The target is dihydroneopterin triphosphate pyrophosphatase, a bacterial enzyme of folate biosynthesis. The site considered here spans helices, strands and loops, and mixes aromatic side chains with charged and polar ones.

Target sequence: MSRYKRPVSVLVVIHSPDLQVLLLERAAHPGYWQSVTGSQEAGEELLATAVREVGEETGIAAAAADLCDWQLSNRYEIFAEWRHRYAPGVRCNTEHVFSLQVAAPSRVTLAAGEHLAYCWLPWREAAERCFSWSNREAILMLPERLAGQKL

The starting design was a helical minibinder of 71 residues: MTRKEFLEREGDDFDLAQLQQSLYMFEAGRIKDRKSQENFLALIREFKGFMSEEGQEALSEAEKILEEILR

Predicted complex (target, then binder):
Amino acid sequence: MSRYKRPVSVLVVIHSPDLQVLLLERAAHPGYWQSVTGSQEAGEELLATAVREVGEETGIAAAAADLCDWQLSNRYEIFAEWRHRYAPGVRCNTEHVFSLQVAAPSRVTLAAGEHLAYCWLPWREAAERCFSWSNREAILMLPERLAGQKL
Amino acid sequence: MTRKEFLEREGDDFDLAQLQQSLYMFEAGRIKDRKSQENFLALIREFKGFMSEEGQEALSEAEKILEEILR
Repeated sequence: MSRYKRPVSVLVVIHSPDLQVLLLERAAHPGYWQSVTGSQEAGEELLATAVREVGEETGIAAAAADLCDWQLSNRYEIFAEWRHRYAPGVRCNTEHVFSLQVAAPSRVTLAAGEHLAYCWLPWREAAERCFSWSNREAILMLPERLAGQKL
Repeated sequence: MTRKEFLEREGDDFDLAQLQQSLYMFEAGRIKDRKSQENFLALIREFKGFMSEEGQEALSEAEKILEEILR
């Protein structure tokens, strides 16, 4: 019955302990790089969305305990072009920010048709490579967020 | 590429949400650092022509302000 998208998404910054950050090159726009992102599905908790999207886009089998929920969200109005994908009256999307620490930069398995390539970069270079404001801001906050967690 | 082709190609896997979020954040005065302003201006210049007339108007207003700030 419900074929509408949920107006809730995740952004997952994947990084190593020494702050190498994973970026994925968009197949639809070569040269544009991003962290993992995707929409919540019906009946799905946000943490489960983050785990699922990481697995789908990178092949990384993350344990829920390894994801850090930043309790940070970015809300924005949905352009008229996309409103038909959402239930009547839905006008805003909310993006929730997570990070995932992995033991070391490693090979990932890309989803066919979604991403062309991946790279691991020191966090400042990764932030500069990202085309979106929210993704770059999240990467730039990473050292502060991790210092708080590790202490 | 045409607007129709853009919208079809950029369906669920497009970061058009990132463009929408950037506009919202800009209108709220939250995009203050030069690099973020440069990145948003680049996104506007690349994608504005694919938007509806309403979307183009909103993005053009932001574009004008950003061009003045960054000059």

All structures and binding effects described here come from computational prediction, and none was measured. Each design was made by mutating the best design so far and was then compared with it. Mutations always refer to binder residues.

## Design 1: E10D/N39E

The first design shortened a loop glutamate and put a negative charge in helix 3. The starting binder could not be placed reliably on the target, so neither E10 nor N39 had known partners. The pair was predicted to leave the stability of the complex about unchanged. Placement remained uncertain, and the starting design was kept.

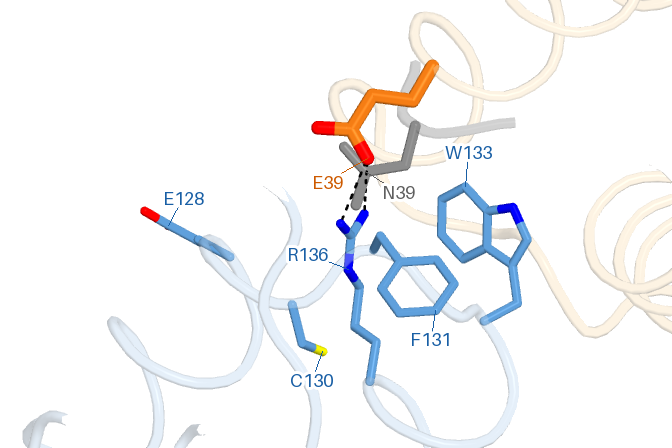
N39E is shown with target E128, C130, F131, W133 and R136, with the old side chain gray, the new one orange and target residues blue. The close-ups each come from a single predicted structure, whose polar contacts are dashed; the text follows the consensus of the predictions, so the two can differ.

## Design 2: Q21M/S36W

Two polar residues with no assignable contacts, Q21 in helix 2 and S36 in helix 3, became hydrophobic. Together the mutations were predicted to destabilize the complex. Both removed hydrogen-bonding groups, but without a dependable structure the cause stayed open.

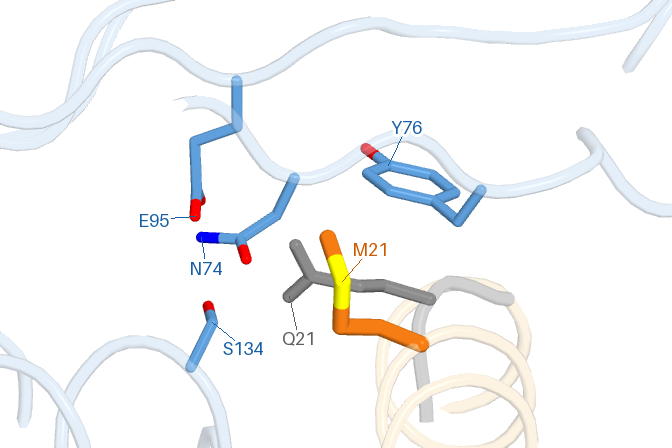
Q21M is shown with target N74, Y76, E95 and S134.

## Design 3: L23I/F47L

Leucine in helix 2 became its isomer isoleucine, and phenylalanine in helix 3 became the smaller leucine. Their original contacts were unknown. This design was predicted to destabilize the complex, and its binding mode was also unresolved. Poorer packing within the binder is one possible explanation.

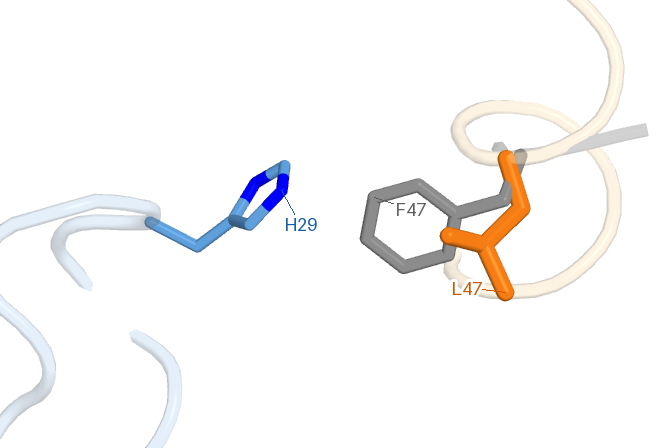
F47L appears with target H29.

## Design 4: Q20K

Q20 in helix 2, whose partners were still undefined, exchanged its neutral amide for a positive charge. The mutation was predicted to destabilize the complex. No trustworthy placement emerged to explain why, although lysine cannot accept a hydrogen bond with its side chain as glutamine can.

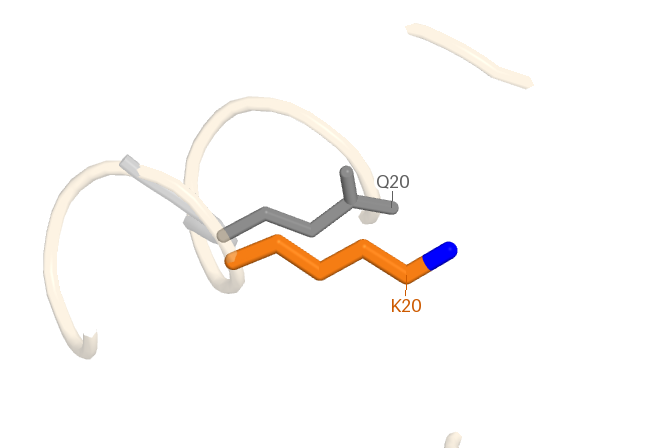
Q20K is shown with the old binder laid onto the new pose and no target residue near enough to draw.

## Design 5: E27K

This mutation reversed a charge in helix 2, where E27 had no established contacts. It was predicted to stabilize the complex and was carried forward.

The binder now had a defined position on the target, yet K27 made no lasting contact, so direct interactions did not explain the gain. A more favorable charge balance, within the binder or toward the target, may have contributed.

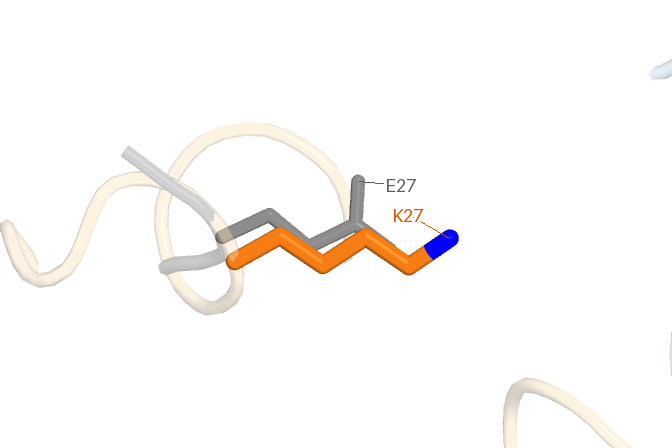
E27K is shown with no target residue close enough to draw.

## Design 6: Y24L/D33Y

In the best design so far, Y24 in helix 2 lay against target R75 and Y76, while loop residue D33 formed a salt bridge with target R136. Replacing both was predicted to destabilize the complex greatly, and the binder lost its defined position. Tyrosine cannot supply aspartate's charge, which suggests one cause, but the leucine may also have mattered.

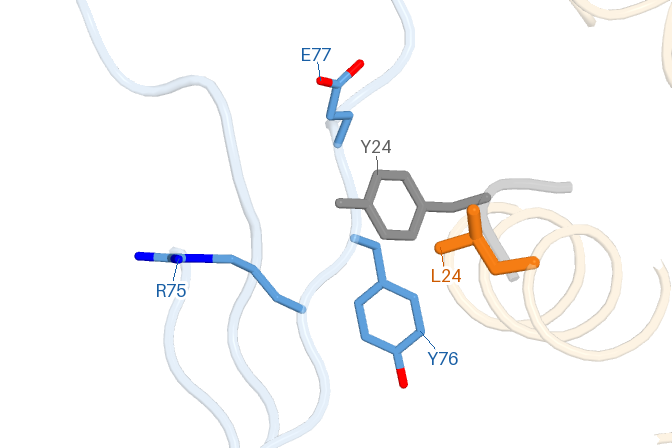
Y24L is shown beside target R75, Y76 and E77.

## Design 7: D13H/Q20L

Loop residue D13 formed salt bridges with target K5 and R85. Q20 nestled among target Y76, I78, F79 and W82 and hydrogen-bonded to the backbone of F79. The two mutations were predicted to destabilize the complex, leaving no reliable binding mode. Histidine lacks the negative charge and leucine lacks the amide, so either loss could have been responsible.

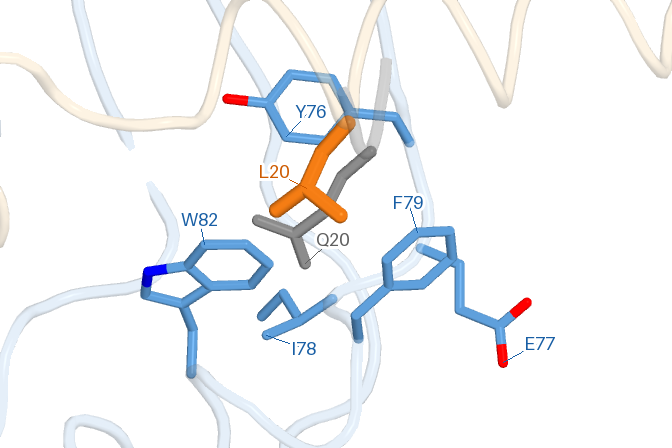
Q20L appears among target Y76, E77, I78, F79 and W82.

## Design 8: E8Y/D15H

Two acidic side chains gave way to rings. E8 in helix 1 had only grazed target R85, whereas D15 in helix 2 had hydrogen-bonded to target H29. A large destabilization of the complex was predicted, and the new contacts could not be resolved. Removing negative charge near the target's basic residues was a plausible cost, though the two effects could not be separated.

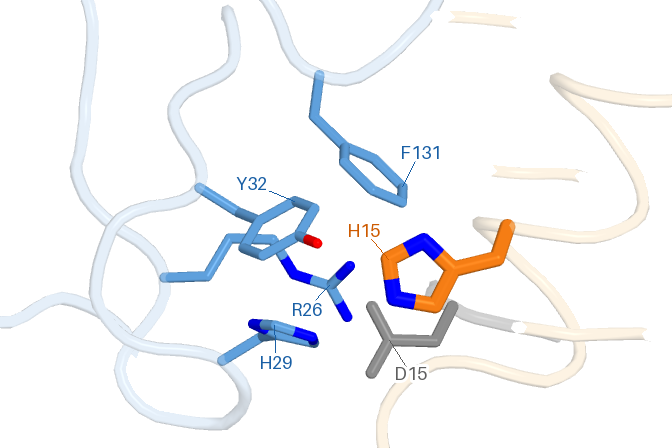
D15H is shown with target R26, H29, Y32 and F131.

## Design 9: L16A/Q18T

Both mutations shortened side chains in helix 2. L16 had rested on target W82, and Q18 had touched target F131 and S132, hydrogen-bonding to the serine. The predicted stability of the complex was about the same, and neither mutation was kept.

A16 still reached target W82 and T18 still reached target F131. The bond to S132 disappeared, as did salt bridges from binder D12 and D13 to target R26 and R85, respectively. The contacts did not explain why these losses were tolerated.

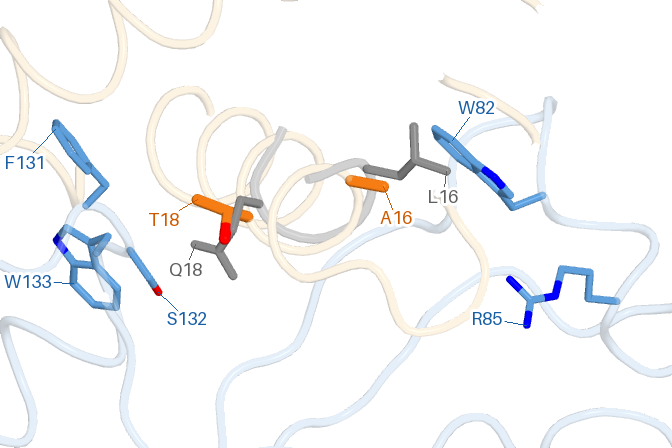
Q18T and L16A are shown with target W82, R85, F131, S132 and W133.

## Design 10: R9G/I31L

These mutations fell in two binder loops. R9 had used its backbone to hydrogen-bond to target R85, and I31 had only brushed target W133. The combination was predicted to stabilize the complex greatly and became the best design so far.

L31 now packed against target W133, as did binder S36. G9 made only slight contact with target R85, and binder L7 stopped packing against target W82. Leucine branches farther from the backbone than isoleucine and may have fitted the tryptophan ring better, while glycine may have eased the turn after helix 1. Neither mutation was tested alone.

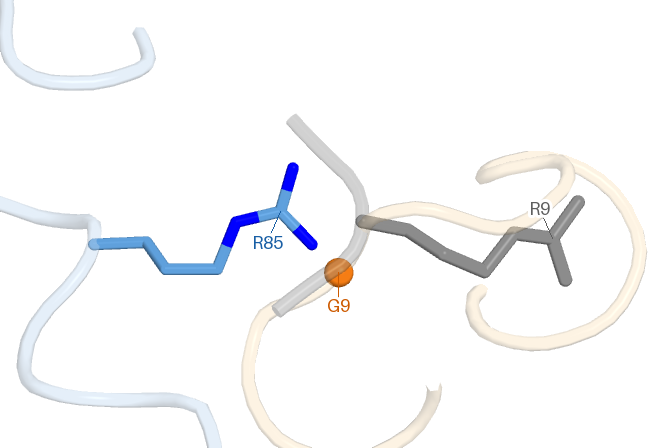
R9G is shown near target R85, with the old binder laid onto the new pose.

## Design 11: E8D/Y24S

E8, which lightly touched target H84 and R85, lost a methylene group. Y24, which lay across target R75, Y76 and E77, lost its ring. This pair was predicted to stabilize the complex, and both mutations were carried forward.

D8 hydrogen-bonded to target H84 and, through its backbone, to target R85. S24 still touched target Y76 and bonded to the backbone of target E77. Binder F14 and D15 gained contacts with target H29, although D13 lost its salt bridge to target R85. The shorter side chains may have positioned polar groups better, but their separate contributions were unknown.

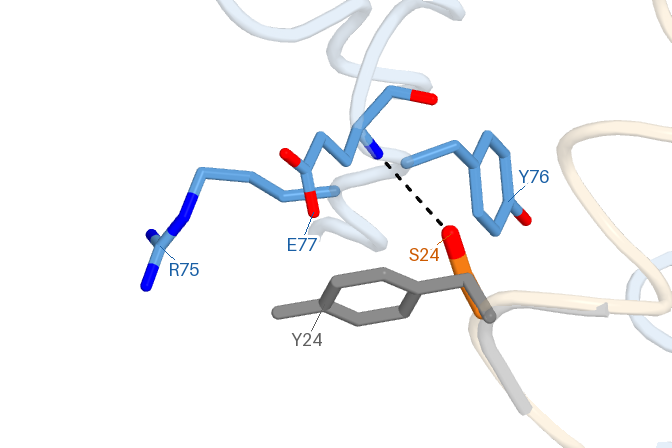
Y24S is shown beside target R75, Y76 and E77.

## Design 12: F14H/Q20R

F14 in helix 2 sat among target R26, H29, Y32 and F131. Q20 touched target I78, F79 and W82 and bonded to the F79 backbone. Substituting histidine and arginine was predicted to destabilize the complex severely.

H14 kept target R26 and bonded to target Q34, but left the aromatic neighbors. R20 bonded to the backbone of target E77 instead of F79, and binder L7 and D8 lost their hydrogen bonds to the target. The new bonds apparently could not compensate for the disrupted fit.

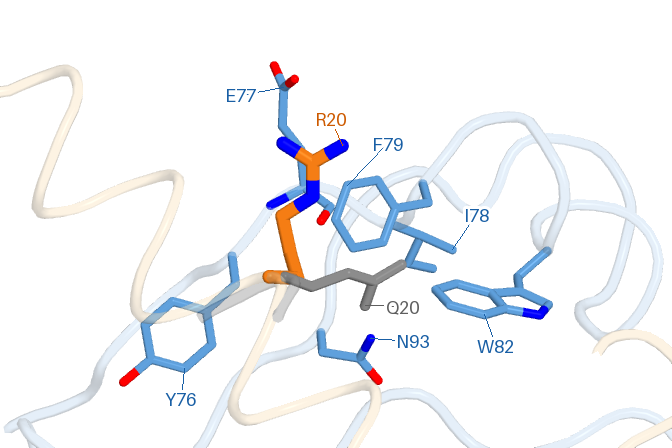
Q20R appears with target Y76, E77, I78, F79, W82 and N93.

## Design 13: D33L/K35R

Both mutated residues met target R136: D33 through a salt bridge, and K35 in helix 3 through packing. D33 also lay near the like charge of target E137. The design was predicted to destabilize the complex greatly and could not be placed with confidence. As in design 6, a large loss accompanied removal of D33, suggesting that its salt bridge outweighed the nearby repulsion, though both designs carried a second mutation.

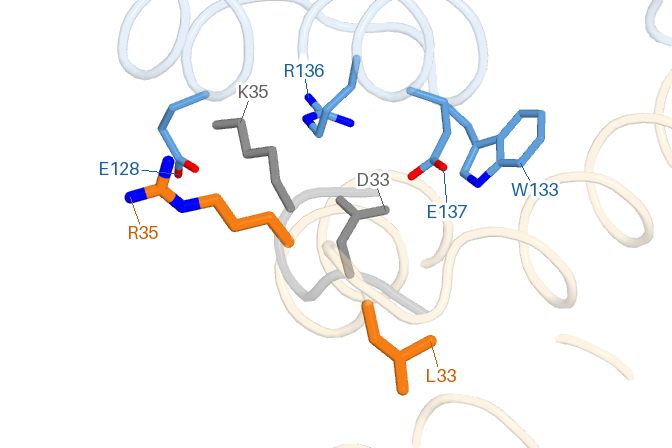
D33L and K35R are shown with target E128, W133, R136 and E137, with the variant laid onto the earlier design's pose.

## Design 14: D13W/R30W

Tryptophan replaced two charged loop residues. D13 had paired with target K5 and touched target W82, while R30 had met target W133 through packing and a backbone hydrogen bond. The mutations were predicted to destabilize the complex strongly.

W30 preserved the old contacts, and W13 lay against target K5, W82 and R85 without a salt bridge. Binder Q21 lost its hydrogen bond to target Y76, and M25 its packing there. The missing charge, or bulk that displaced helix 2, may account for the result.

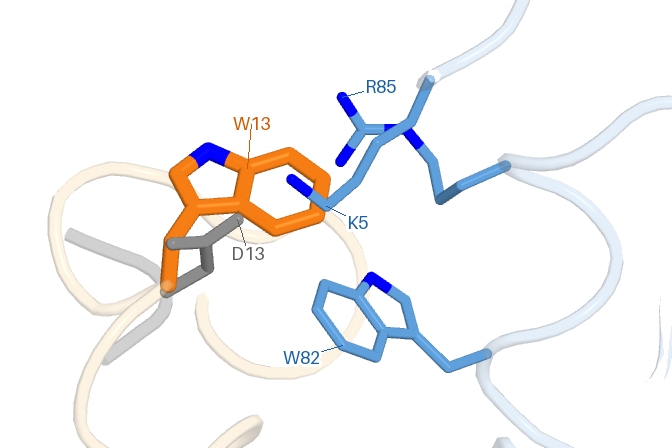
D13W is shown with target K5, W82 and R85.

## Design 15: L16V

L16, which contacted target F79 and W82, became the smaller valine. Little change in the stability of the complex was predicted, so leucine stayed. V16 retained only target W82, and binder L7 and D8 each lost a hydrogen bond. Together with design 9, this suggested some tolerance for a smaller hydrophobic residue here.

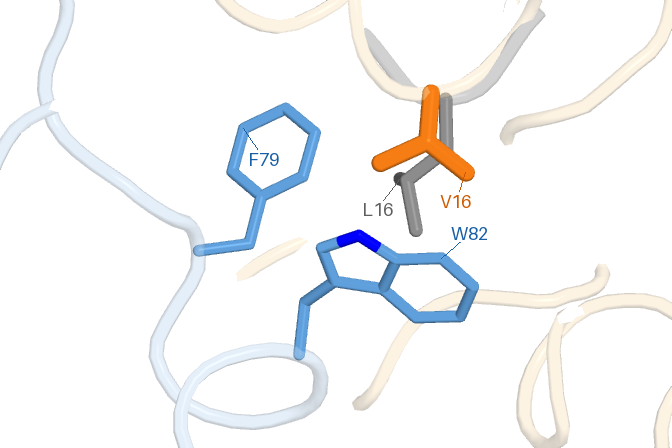
L16V appears beside target F79 and W82.

## Design 16: F14A/K35R

This design removed the F14 ring from among target R26, H29, Y32 and F131, and again replaced K35, which leaned on target R136. It was predicted to destabilize the complex.

A14 scarcely reached target R26. R35 gained a salt bridge to target E128 but sat close to the positive charge of target R136, and binder Q21 lost hydrogen bonds to target Y76 and W133. Lost aromatic packing was a likely cost, consistent with design 12, although the arginine could have contributed.

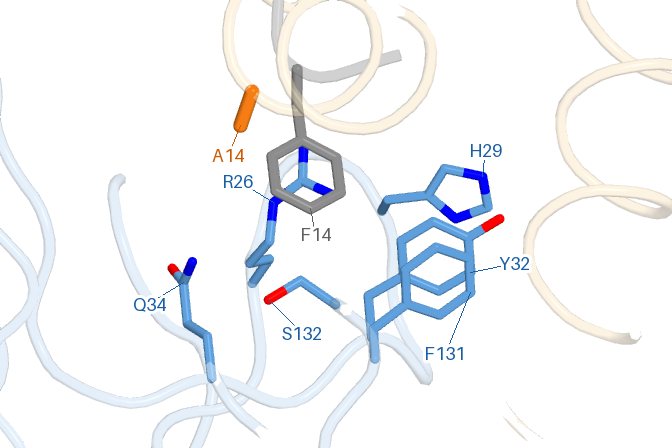
F14A is shown with target R26, H29, Y32, Q34, F131 and S132.

## Design 17: M25F

M25 in helix 2 contacted target Y76 and W133. Changing it alone to phenylalanine was predicted to destabilize the complex greatly.

F25 touched target N74, W133 and S134 but no longer Y76, and binder Q18 and Q21 lost hydrogen bonds to target S132 and Y76, respectively. Flexible methionine probably fitted a space that a rigid ring could not occupy without disturbing its neighbors.

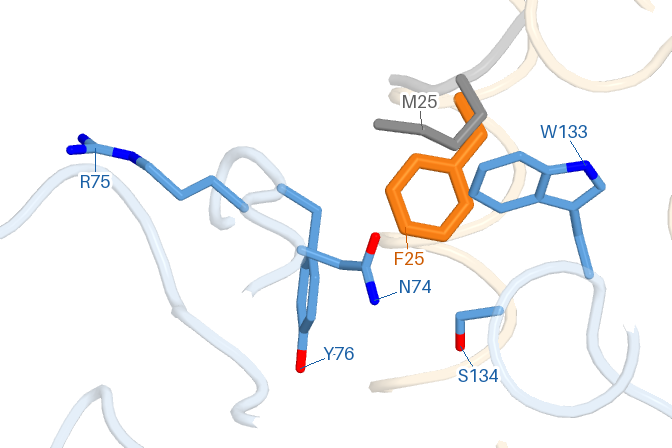
M25F appears among target N74, R75, Y76, W133 and S134.

## Design 18: D12E

Loop residue D12 formed a salt bridge with target R26, touched target A28 and hydrogen-bonded to target H29. Lengthening it by one methylene group was predicted to destabilize the complex. E12 kept only a glancing contact with target H29. Since the charge was unchanged, the position of the carboxylate was probably what mattered.

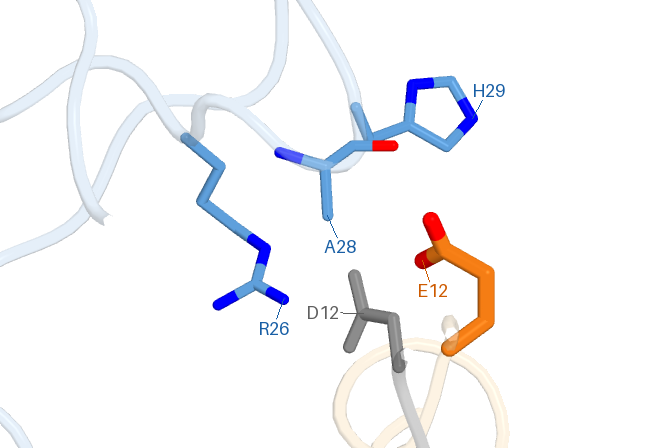
D12E is shown with target R26, A28 and H29.

## Design 19: E5D/L16A

E5 in helix 1 had no persistent target contact, while L16 lay against target F79 and W82. Shortening both was predicted to destabilize the complex.

D5 likewise had no steady partner, A16 kept only target W82, and binder D8 lost its bonds to target H84 and R85. Aspartate favors helices less than glutamate and may have unsettled helix 1. L16A had been tolerated in design 9, but in a different sequence, so it could not be ruled out.

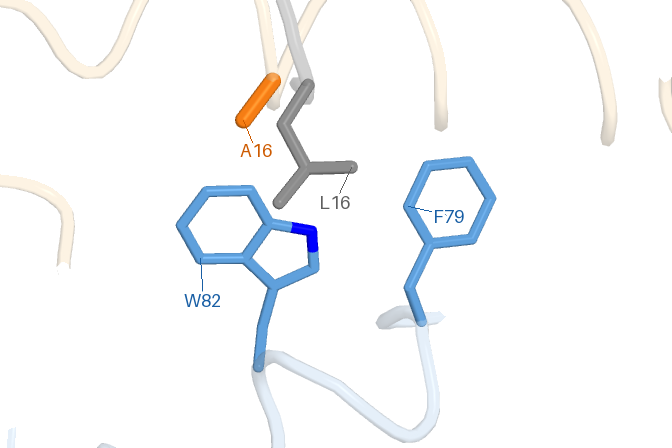
L16A is shown beside target F79 and W82.

## What the target wants from a binder

The best design overall was design 11, which carried E8D/R9G/Y24S/E27K/I31L. It had a confidently modelled interface and was predicted to form a far more stable complex than the starting design.

Its sequence: MTRKEFLDGEGDDFDLAQLQQSLSMFKAGRLKDRKSQENFLALIREFKGFMSEEGQEALSEAEKILEEILR

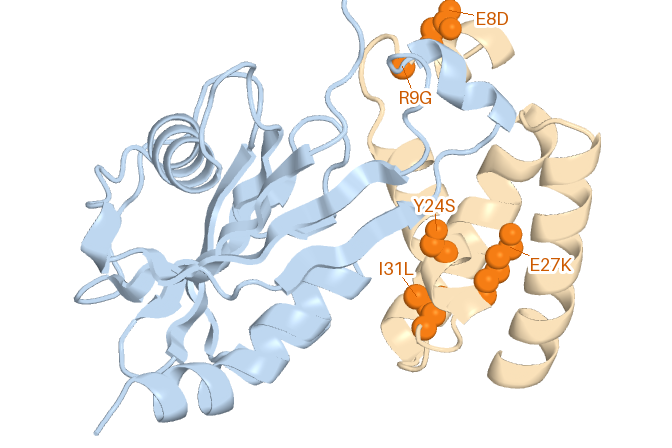
The whole final complex is shown with the target pale blue, the binder pale orange and the side chains that differ from the start as orange spheres.

The predictions favored a binder that laid helix 2 across the target's aromatic residues. That helix offered a phenyl ring at position 14 to target R26, H29, Y32 and F131, and a flexible methionine at 25 to target Y76 and W133. Glutamines at 20 and 21 supplied hydrogen bonds, the first to the backbone of target F79 and the second to target Y76, W133 and S134. A small serine at 24, leucine at 31 against target W133 and glycine at 9 were each favored as part of a pair. Lysine was preferred to glutamate at 27 despite having no steady contact.

Around this core, the predictions favored short acidic side chains: binder D8 by target H84, D12 by target R26, D13 by target K5 and D33 by target R136. Position 16 tolerated valine as well as leucine. The clearest things to avoid, each tested alone, were lysine at 20, phenylalanine at 25 and glutamate at 12. Paired mutations also argued against removing the phenyl ring at 14 or trading the interface aspartates for bulky, uncharged residues.